Reading a nanobody interface on a bacterial thioesterase domain-containing protein

The target, a bacterial thioesterase domain-containing protein: MEKVINRPIPKDTLMEALGIQIVELNEQRVVAVMPISRANRQPFGMLHGGASVALAETVASVGTYNLINQDSQQAVGLEINANHIRAKRDGSVKAIATPLHKGRTTMVWDIKITDEDEQLICVSRCTMAVINIK

The starting nanobody: QGQLVESGGGLVQPGGSLRLSCADAGSTSSIRPNGWYRQAPGKERELVARIIVIGDTDYADFVKGRFTISRDNAKSTLYLQMNSLKPEDTAMYYCAKRFVTVNFQIIDYWGQGTRVTVSA

Folding the sequences together gives this model.
């Protein structure tokens, strides 16, 4: 089985800086993990709420991109909202994104972010736009 | 991991038909084969057809309705039905599956290919 990389890995991205890694990616959901580190703590030492939102947008974006024609289309964020439920100081968080709507021009994702014990940290909804680039 | 295994190639006269098949033998991945590519001697590998999850199936312009890509949902076998074959279709045909990363990198995996020869 021959492997070919058809698009080089971008460097110096927010996803790289935050250590976001995809654990599962298919038509039904996206699962990703993000460590809590010096890169994403707020001034009192807890996971920054904005880092949770960045994780949520990332999984919605990748999920949408996986479902469209990568040769002629792109996924871009349109709207995101989030409610922060529980603080977390150390360890890692896990995002599970599931599609609520898979349209030709928009997709809407439900994202739940949990700790290692599946306790809710953040709930988010993200709308992605699908645009043609060819 | 697994191995993409193409079959169904062969020698056929112009105007004839072939049905290519691809199986992802031994794979434990949820990523299924989704595309066919071809490479003629001295040419670069080019897309023939790819299944898109949302939206229309993506066919190369040279296909012009002659080929149909399909998938057996139960067995995850990918097919390419090739009709009205022309000498220009002579090439090695490869099955592929695609993986997308968190940074929108696209990684394609190809099998060993099956040869299609169209000649009188």
């Amino acid at each position: 089985m021959e492997k070919v990389i058809n698009r080089p890995i971008p460097k110096d991205t927010l996803m790289e800086a935050l250590g976001i890694q995809i654990v599962e990616l298919n038509e039904q959901r996206v699962v990703a993990v993000m460590p809590i580190s010096r890169a994403n703590r707020q001034p009192f030492g807890m996971l920054h709420g904005g880092a949770s939102v960045a994780l949520a947008e990332t999984v919605a974006s990748v999920g949408t991109y996986n479902l469209i024609n990568q040769d002629s289309q792109q996924a871009v964020g349109l709207e995101i909202n989030a409610n922060h439920i529980r603080a977390k100081r150390d360890g890692s968080v896990k995002a599970i994104a599931t599609p609520l709507h898979k349209g030709r021009t928009t997709m809407v994702w439900d994202i739940k972010i949990t700790d290692e014990d599946e306790q809710l940290i953040c709930v988010s909804r993200c709308t992605m736009a699908v645009i043609n680039i060819k | 991991q697994g191995q993409l295994v193409e079959s169904g190639g062969g020698l056929v006269q112009p105007g004839g038909s072939l049905r290519l098949s691809c199986a992802d033998a031994g794979s434990t991945s949820s990523i299924r084969p989704n595309g066919w590519y071809r490479q003629a001697p001295g040419k670069e590998r080019e897309l023939v057809a790819r299944i898109i999850v949302i939206g229309d199936t993506d066919y190369a312009d040279f296909v012009k309705g002659r080929f149909t890509i399909s998938r057996d949902n139960a067995k995850s076998t990918l097919y390419l039905q090739m009709n009205s074959l022309k000498p220009e279709d002579t090439a090695m045909y490869y099955c592929a599956k695609r993986f997308v990363t968190v940074n929108f990198q696209i990684i394609d995996y190809w099998g060993q290919g099956t040869r299609v020869t169209v000649s009188a």

Residues are numbered sequentially along each chain, without an antibody numbering scheme. Every structure is computed, and every effect comes from comparing predicted interfaces rather than from measurement.

The site spans the target's N-terminal stretch (M1 to I9), a strand and turn (I22 to E27), and a helix with its following loop (V62 to D71). At the start, the nanobody's CDR3 pairs backbone to backbone with the N-terminal stretch and lies against the helix, while CDR2 sits around target L67 to D71. Each trial alters the best design so far, called the parent.

Q: How would you describe the predicted impact of I106Q on binding?

A: Strongly negative, most likely. In CDR3, I106 shares a backbone hydrogen bond with target N6 and rests against N6, Y65 and Q70. The variant cannot be placed reliably, perhaps because a polar amide is a poor substitute for hydrocarbon beside the tyrosine ring. The starting design remains the parent.

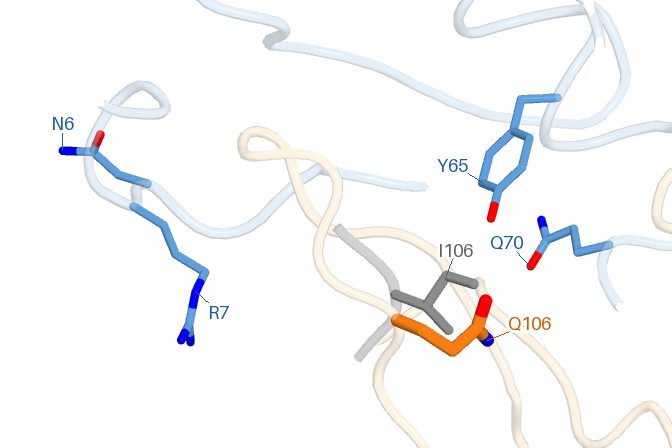
I106Q is shown with the old side chain in gray, the new one in orange, and target N6, R7, Y65 and Q70 in blue. In every panel, a dashed line is a polar contact in that particular model; the description keeps to bonds found in a majority of the models.

Q: Would you rate V53T/V102I as positive, negative, or null for predicted affinity?

A: Null, most likely. In CDR2, T53 touches target E27 and L67, as the similarly shaped valine does. In CDR3, the longer I102 keeps target M15 and I22 and also reaches I20 and T58. Added contact brings the pair no net benefit, and neither replacement is kept.

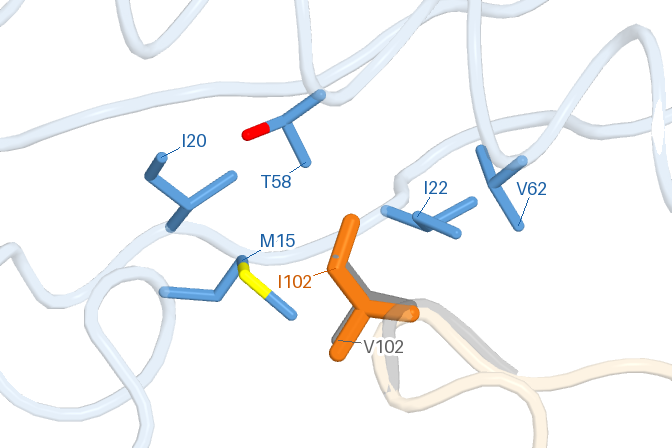
V102I is shown with target M15, I20, I22, T58 and V62.

Q: Is the computed effect of D108Y on affinity positive, negative, or null?

A: Negative. D108 in CDR3 pairs its backbone with target V4 and hydrogen bonds to N6. The variant has no dependable pose, but a bulky ring may fit badly along this strand. The parent stays.

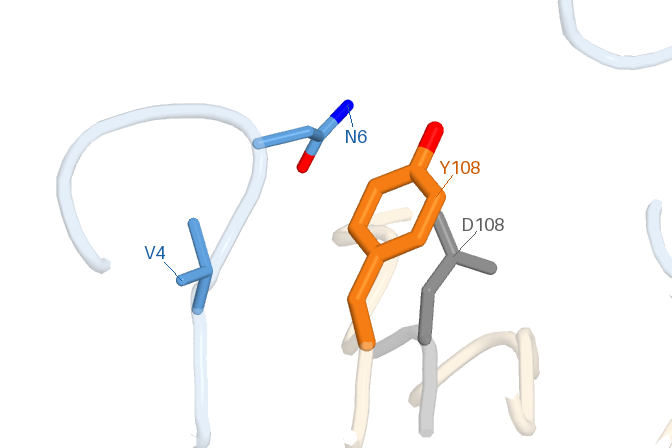
D108Y is shown beside target V4 and N6.

Q: Is binding expected to be enhanced by V100Y?

A: No, it is predicted to be greatly diminished. V100 in CDR3 nestles against target Y65 and Q70. Tyrosine leaves the docking uncertain, plausibly because there is little room against the helix. Valine stays.

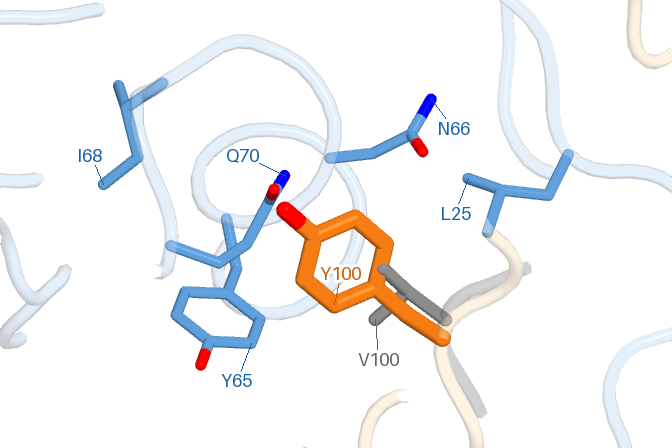
V100Y is laid onto the parent's pose, near target L25, Y65, N66, I68 and Q70.

Q: Is the K97L variant modelled as a poorer binder than the parent?

A: Yes, a far poorer one in the prediction. K97, at the base of CDR3, leans on target M1, and the variant finds no convincing placement. That contact does not explain so large a loss. Lysine is retained.

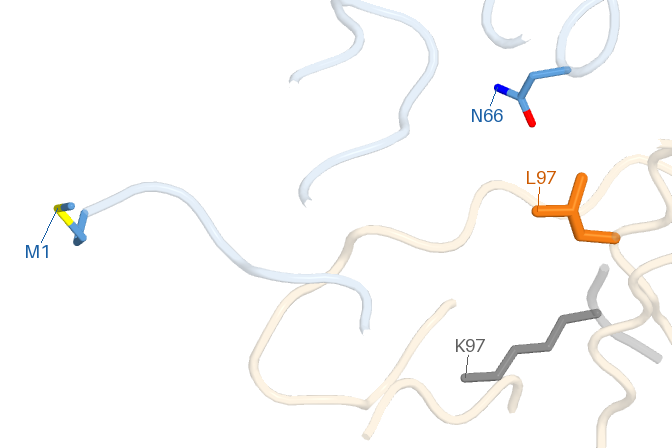
K97L is shown with target M1 and N66.

Q: How would you describe the expected impact of I106E on binding?

A: Strongly negative, most likely. Glutamate brings a charge to where isoleucine meets target N6, Y65 and Q70, and no reliable pose results. As with glutamine, shielding a polar group from water may be costly here. The parent is unchanged.

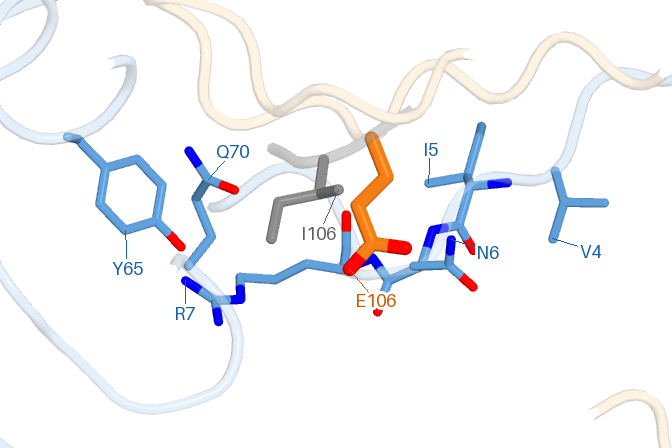
I106E is laid onto the parent's pose, near target V4 to R7, Y65 and Q70.

Q: Would you rate T101I/V102P as positive, negative, or null for computed affinity?

A: Negative by a wide margin, most likely. In the parent's CDR3, T101 only grazes target V62, while V102 contacts target M15 and I22. The variant's position is unresolved. Proline may distort the loop by restricting its backbone, but the two effects cannot be separated. Both replacements are dropped.

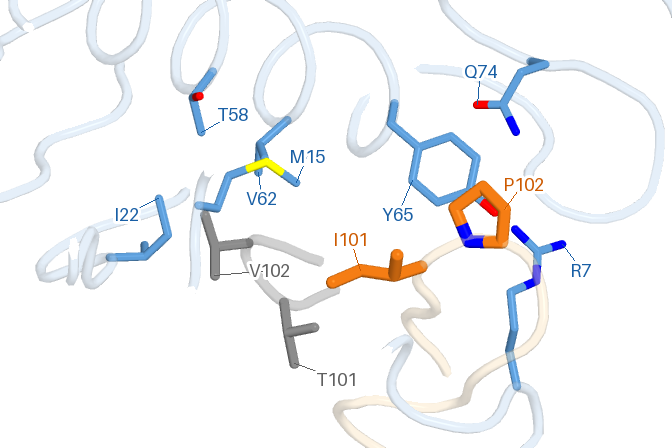
T101I/V102P is laid onto the parent's pose, among target residues including M15, I22, V62 and Y65.

Q: Is the predicted effect of I54L on affinity positive, negative, or null?

A: Null. I54 in CDR2 makes a backbone hydrogen bond with target L67 and presses against L67, K102 and M107. Leucine keeps all but the L67 packing, and binder Q105 picks up target P8. The exact branching seems unimportant, and the parent stays.

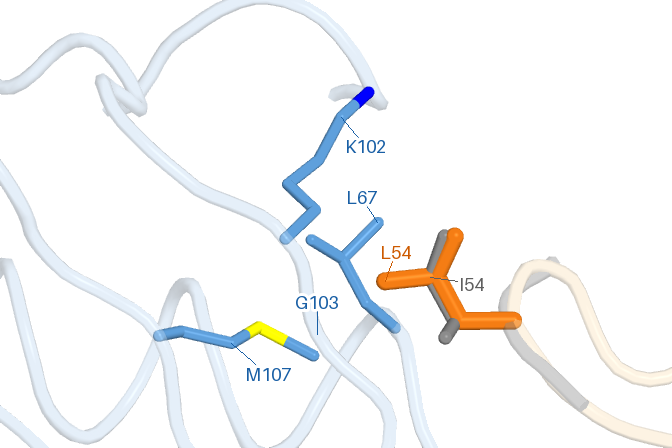
I54L is shown with target L67, K102, G103 and M107.

Q: Is modelled binding enhanced by I54G?

A: Yes, enhanced in the prediction. Glycine gives up the packing against target L67, K102 and M107 but keeps the backbone bond to L67, and binder V53 gains contact with target N66. The backbone bond may be what counts, with glycine's flexibility letting the loop settle. This variant becomes the parent.

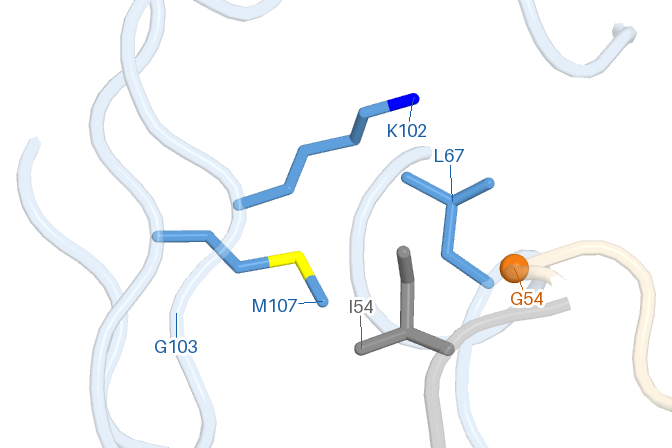
I54G is shown with target L67, K102, G103 and M107.

Q: Is V53L/I106V predicted to be a poorer binder than the parent?

A: Yes, it is expected to be much poorer. Binder V53 now touches target E27, N66 and L67, and binder I106 touches target N6, R7, Y65 and Q70. The variant lacks a trustworthy pose, and this trial alone cannot assign the loss to either replacement. Neither is carried forward.

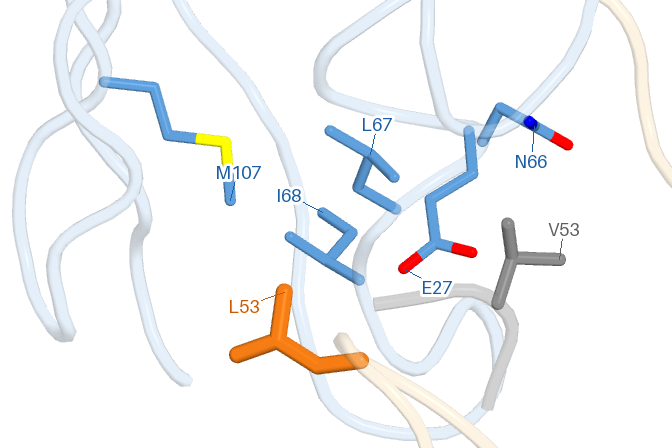
V53L is laid onto the parent's pose, near target E27, N66, L67, I68 and M107.

Q: How would you describe the computed impact of I106V alone on binding?

A: Strongly negative, most likely. Valine is just one carbon smaller, yet the docking again becomes uncertain, which is enough to account for the previous trial. Together with glutamine and glutamate, it suggests that the space by target Y65 and Q70 needs isoleucine's size as well as its nonpolar character. Isoleucine stays.

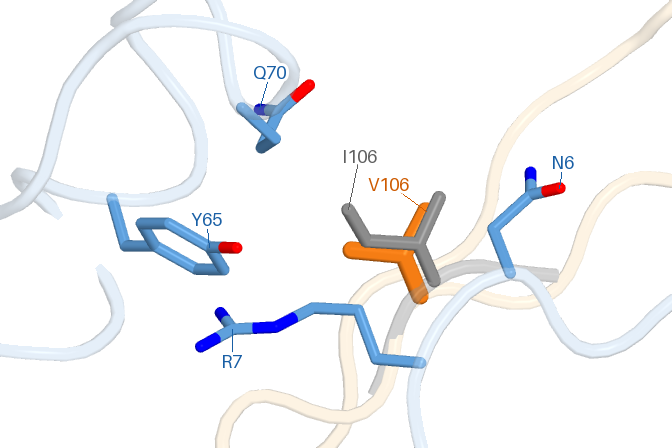
I106V is shown with target N6, R7, Y65 and Q70.

Q: Would you rate D108I as positive, negative, or null for expected affinity?

A: Positive, most likely. I108 loses aspartate's bonds to target V4 and N6 and merely brushes E2 and K3. Binder L4, V102 and N103 also lose contacts with target M1, M15 and T13, respectively, so the contacts do not explain the gain. A compact, beta-branched side chain may suit this strand better than aspartate or bulky tyrosine. D108I joins I54G in the parent.

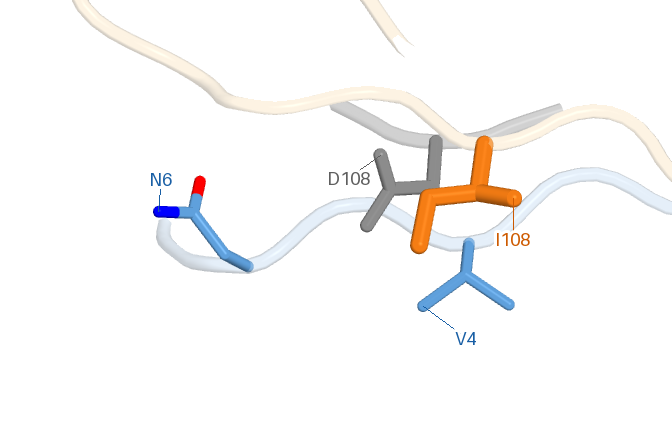
D108I is shown beside target V4 and N6.

Q: Is the modelled effect of D58Y on affinity positive, negative, or null?

A: Negative. D58 in CDR2 hydrogen bonds to target N69 but lies near the like charge of target D71. Tyrosine removes that repulsion yet only rests against N69, and binder G54 loses its backbone bond to target L67. The lost bonds appear to outweigh the relief, and aspartate stays.

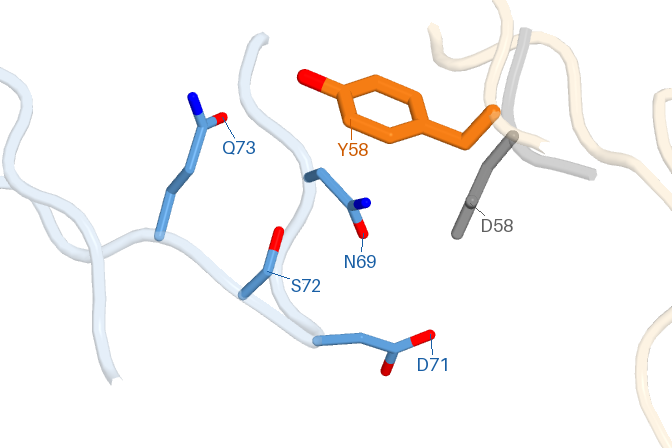
D58Y is shown with target N69, D71, S72 and Q73.

Q: Is binding predicted to be enhanced by Q105L?

A: No, it is expected to be sharply diminished. In this parent, Q105 of CDR3 only skims target N6 to I9, and the variant cannot be positioned with confidence. Such light contacts leave the loss unexplained. Glutamine is retained.

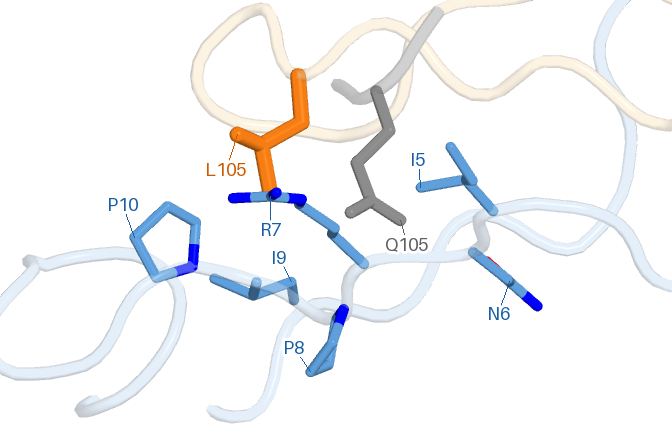
Q105L is shown along target I5 to P10.

Q: Is V53L/F104L computed to be a poorer binder than the parent?

A: No, it is a better predicted binder. Binder L53 keeps target E27 and L67 but loses N66. In CDR3, F104 contacts target M15 and V62, whereas L104 contacts I9 and V62 and adds a backbone hydrogen bond to N6. The smaller side chain may let the loop approach the N-terminal stretch, though neither replacement is tested alone. Both are kept.

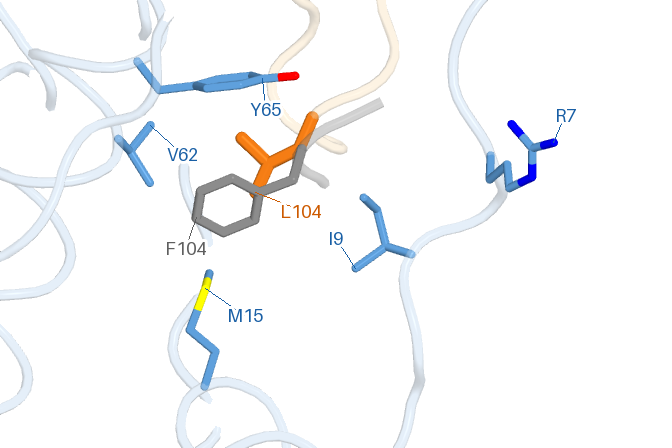
F104L is shown with target R7, I9, M15, V62 and Y65.

The best design, V53L/I54G/F104L/D108I, is predicted to bind far better than the start: QGQLVESGGGLVQPGGSLRLSCADAGSTSSIRPNGWYRQAPGKERELVARIILGGDTDYADFVKGRFTISRDNAKSTLYLQMNSLKPEDTAMYYCAKRFVTVNLQIIIYWGQGTRVTVSA

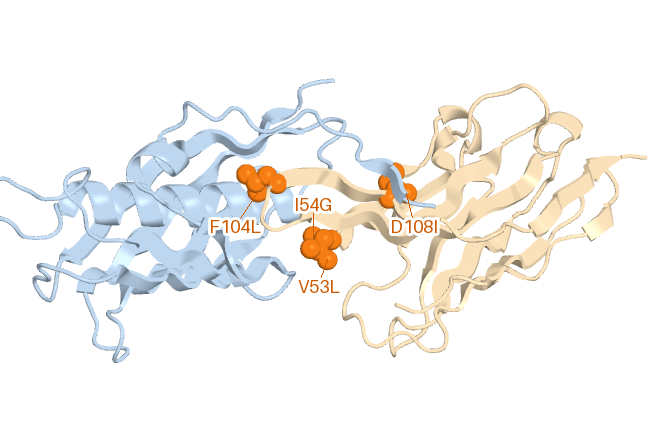
The final complex is shown with the target in pale blue, the binder in pale orange, and side chains that differ from the start as orange spheres.

The predictions favor a CDR3 that runs along the target's N-terminal strand. In the confidently modelled final complex, binder I106, I108 and framework W110 pair backbones with target I5, K3 and M1, a register shifted by one residue from the start. Nonpolar side chains of fitting size are favored: isoleucine at binder positions 106 and 108, valine at 100 against the helix, and leucines at 53 and 104, taken together.

Around the target's L67 to D71 loop, the predictions favor glycine at binder position 54, with its backbone bond to target L67. They also retain a polar network, in which binder R50 and D58 bond to target N69, binder R98 bonds to target Q70, and both arginines form salt bridges with target D71.

In the binder, the predictions argue against a polar or shorter residue at 106, tyrosine at 58, 100 or 108, leucine in place of K97 or Q105, and the T101I/V102P pair.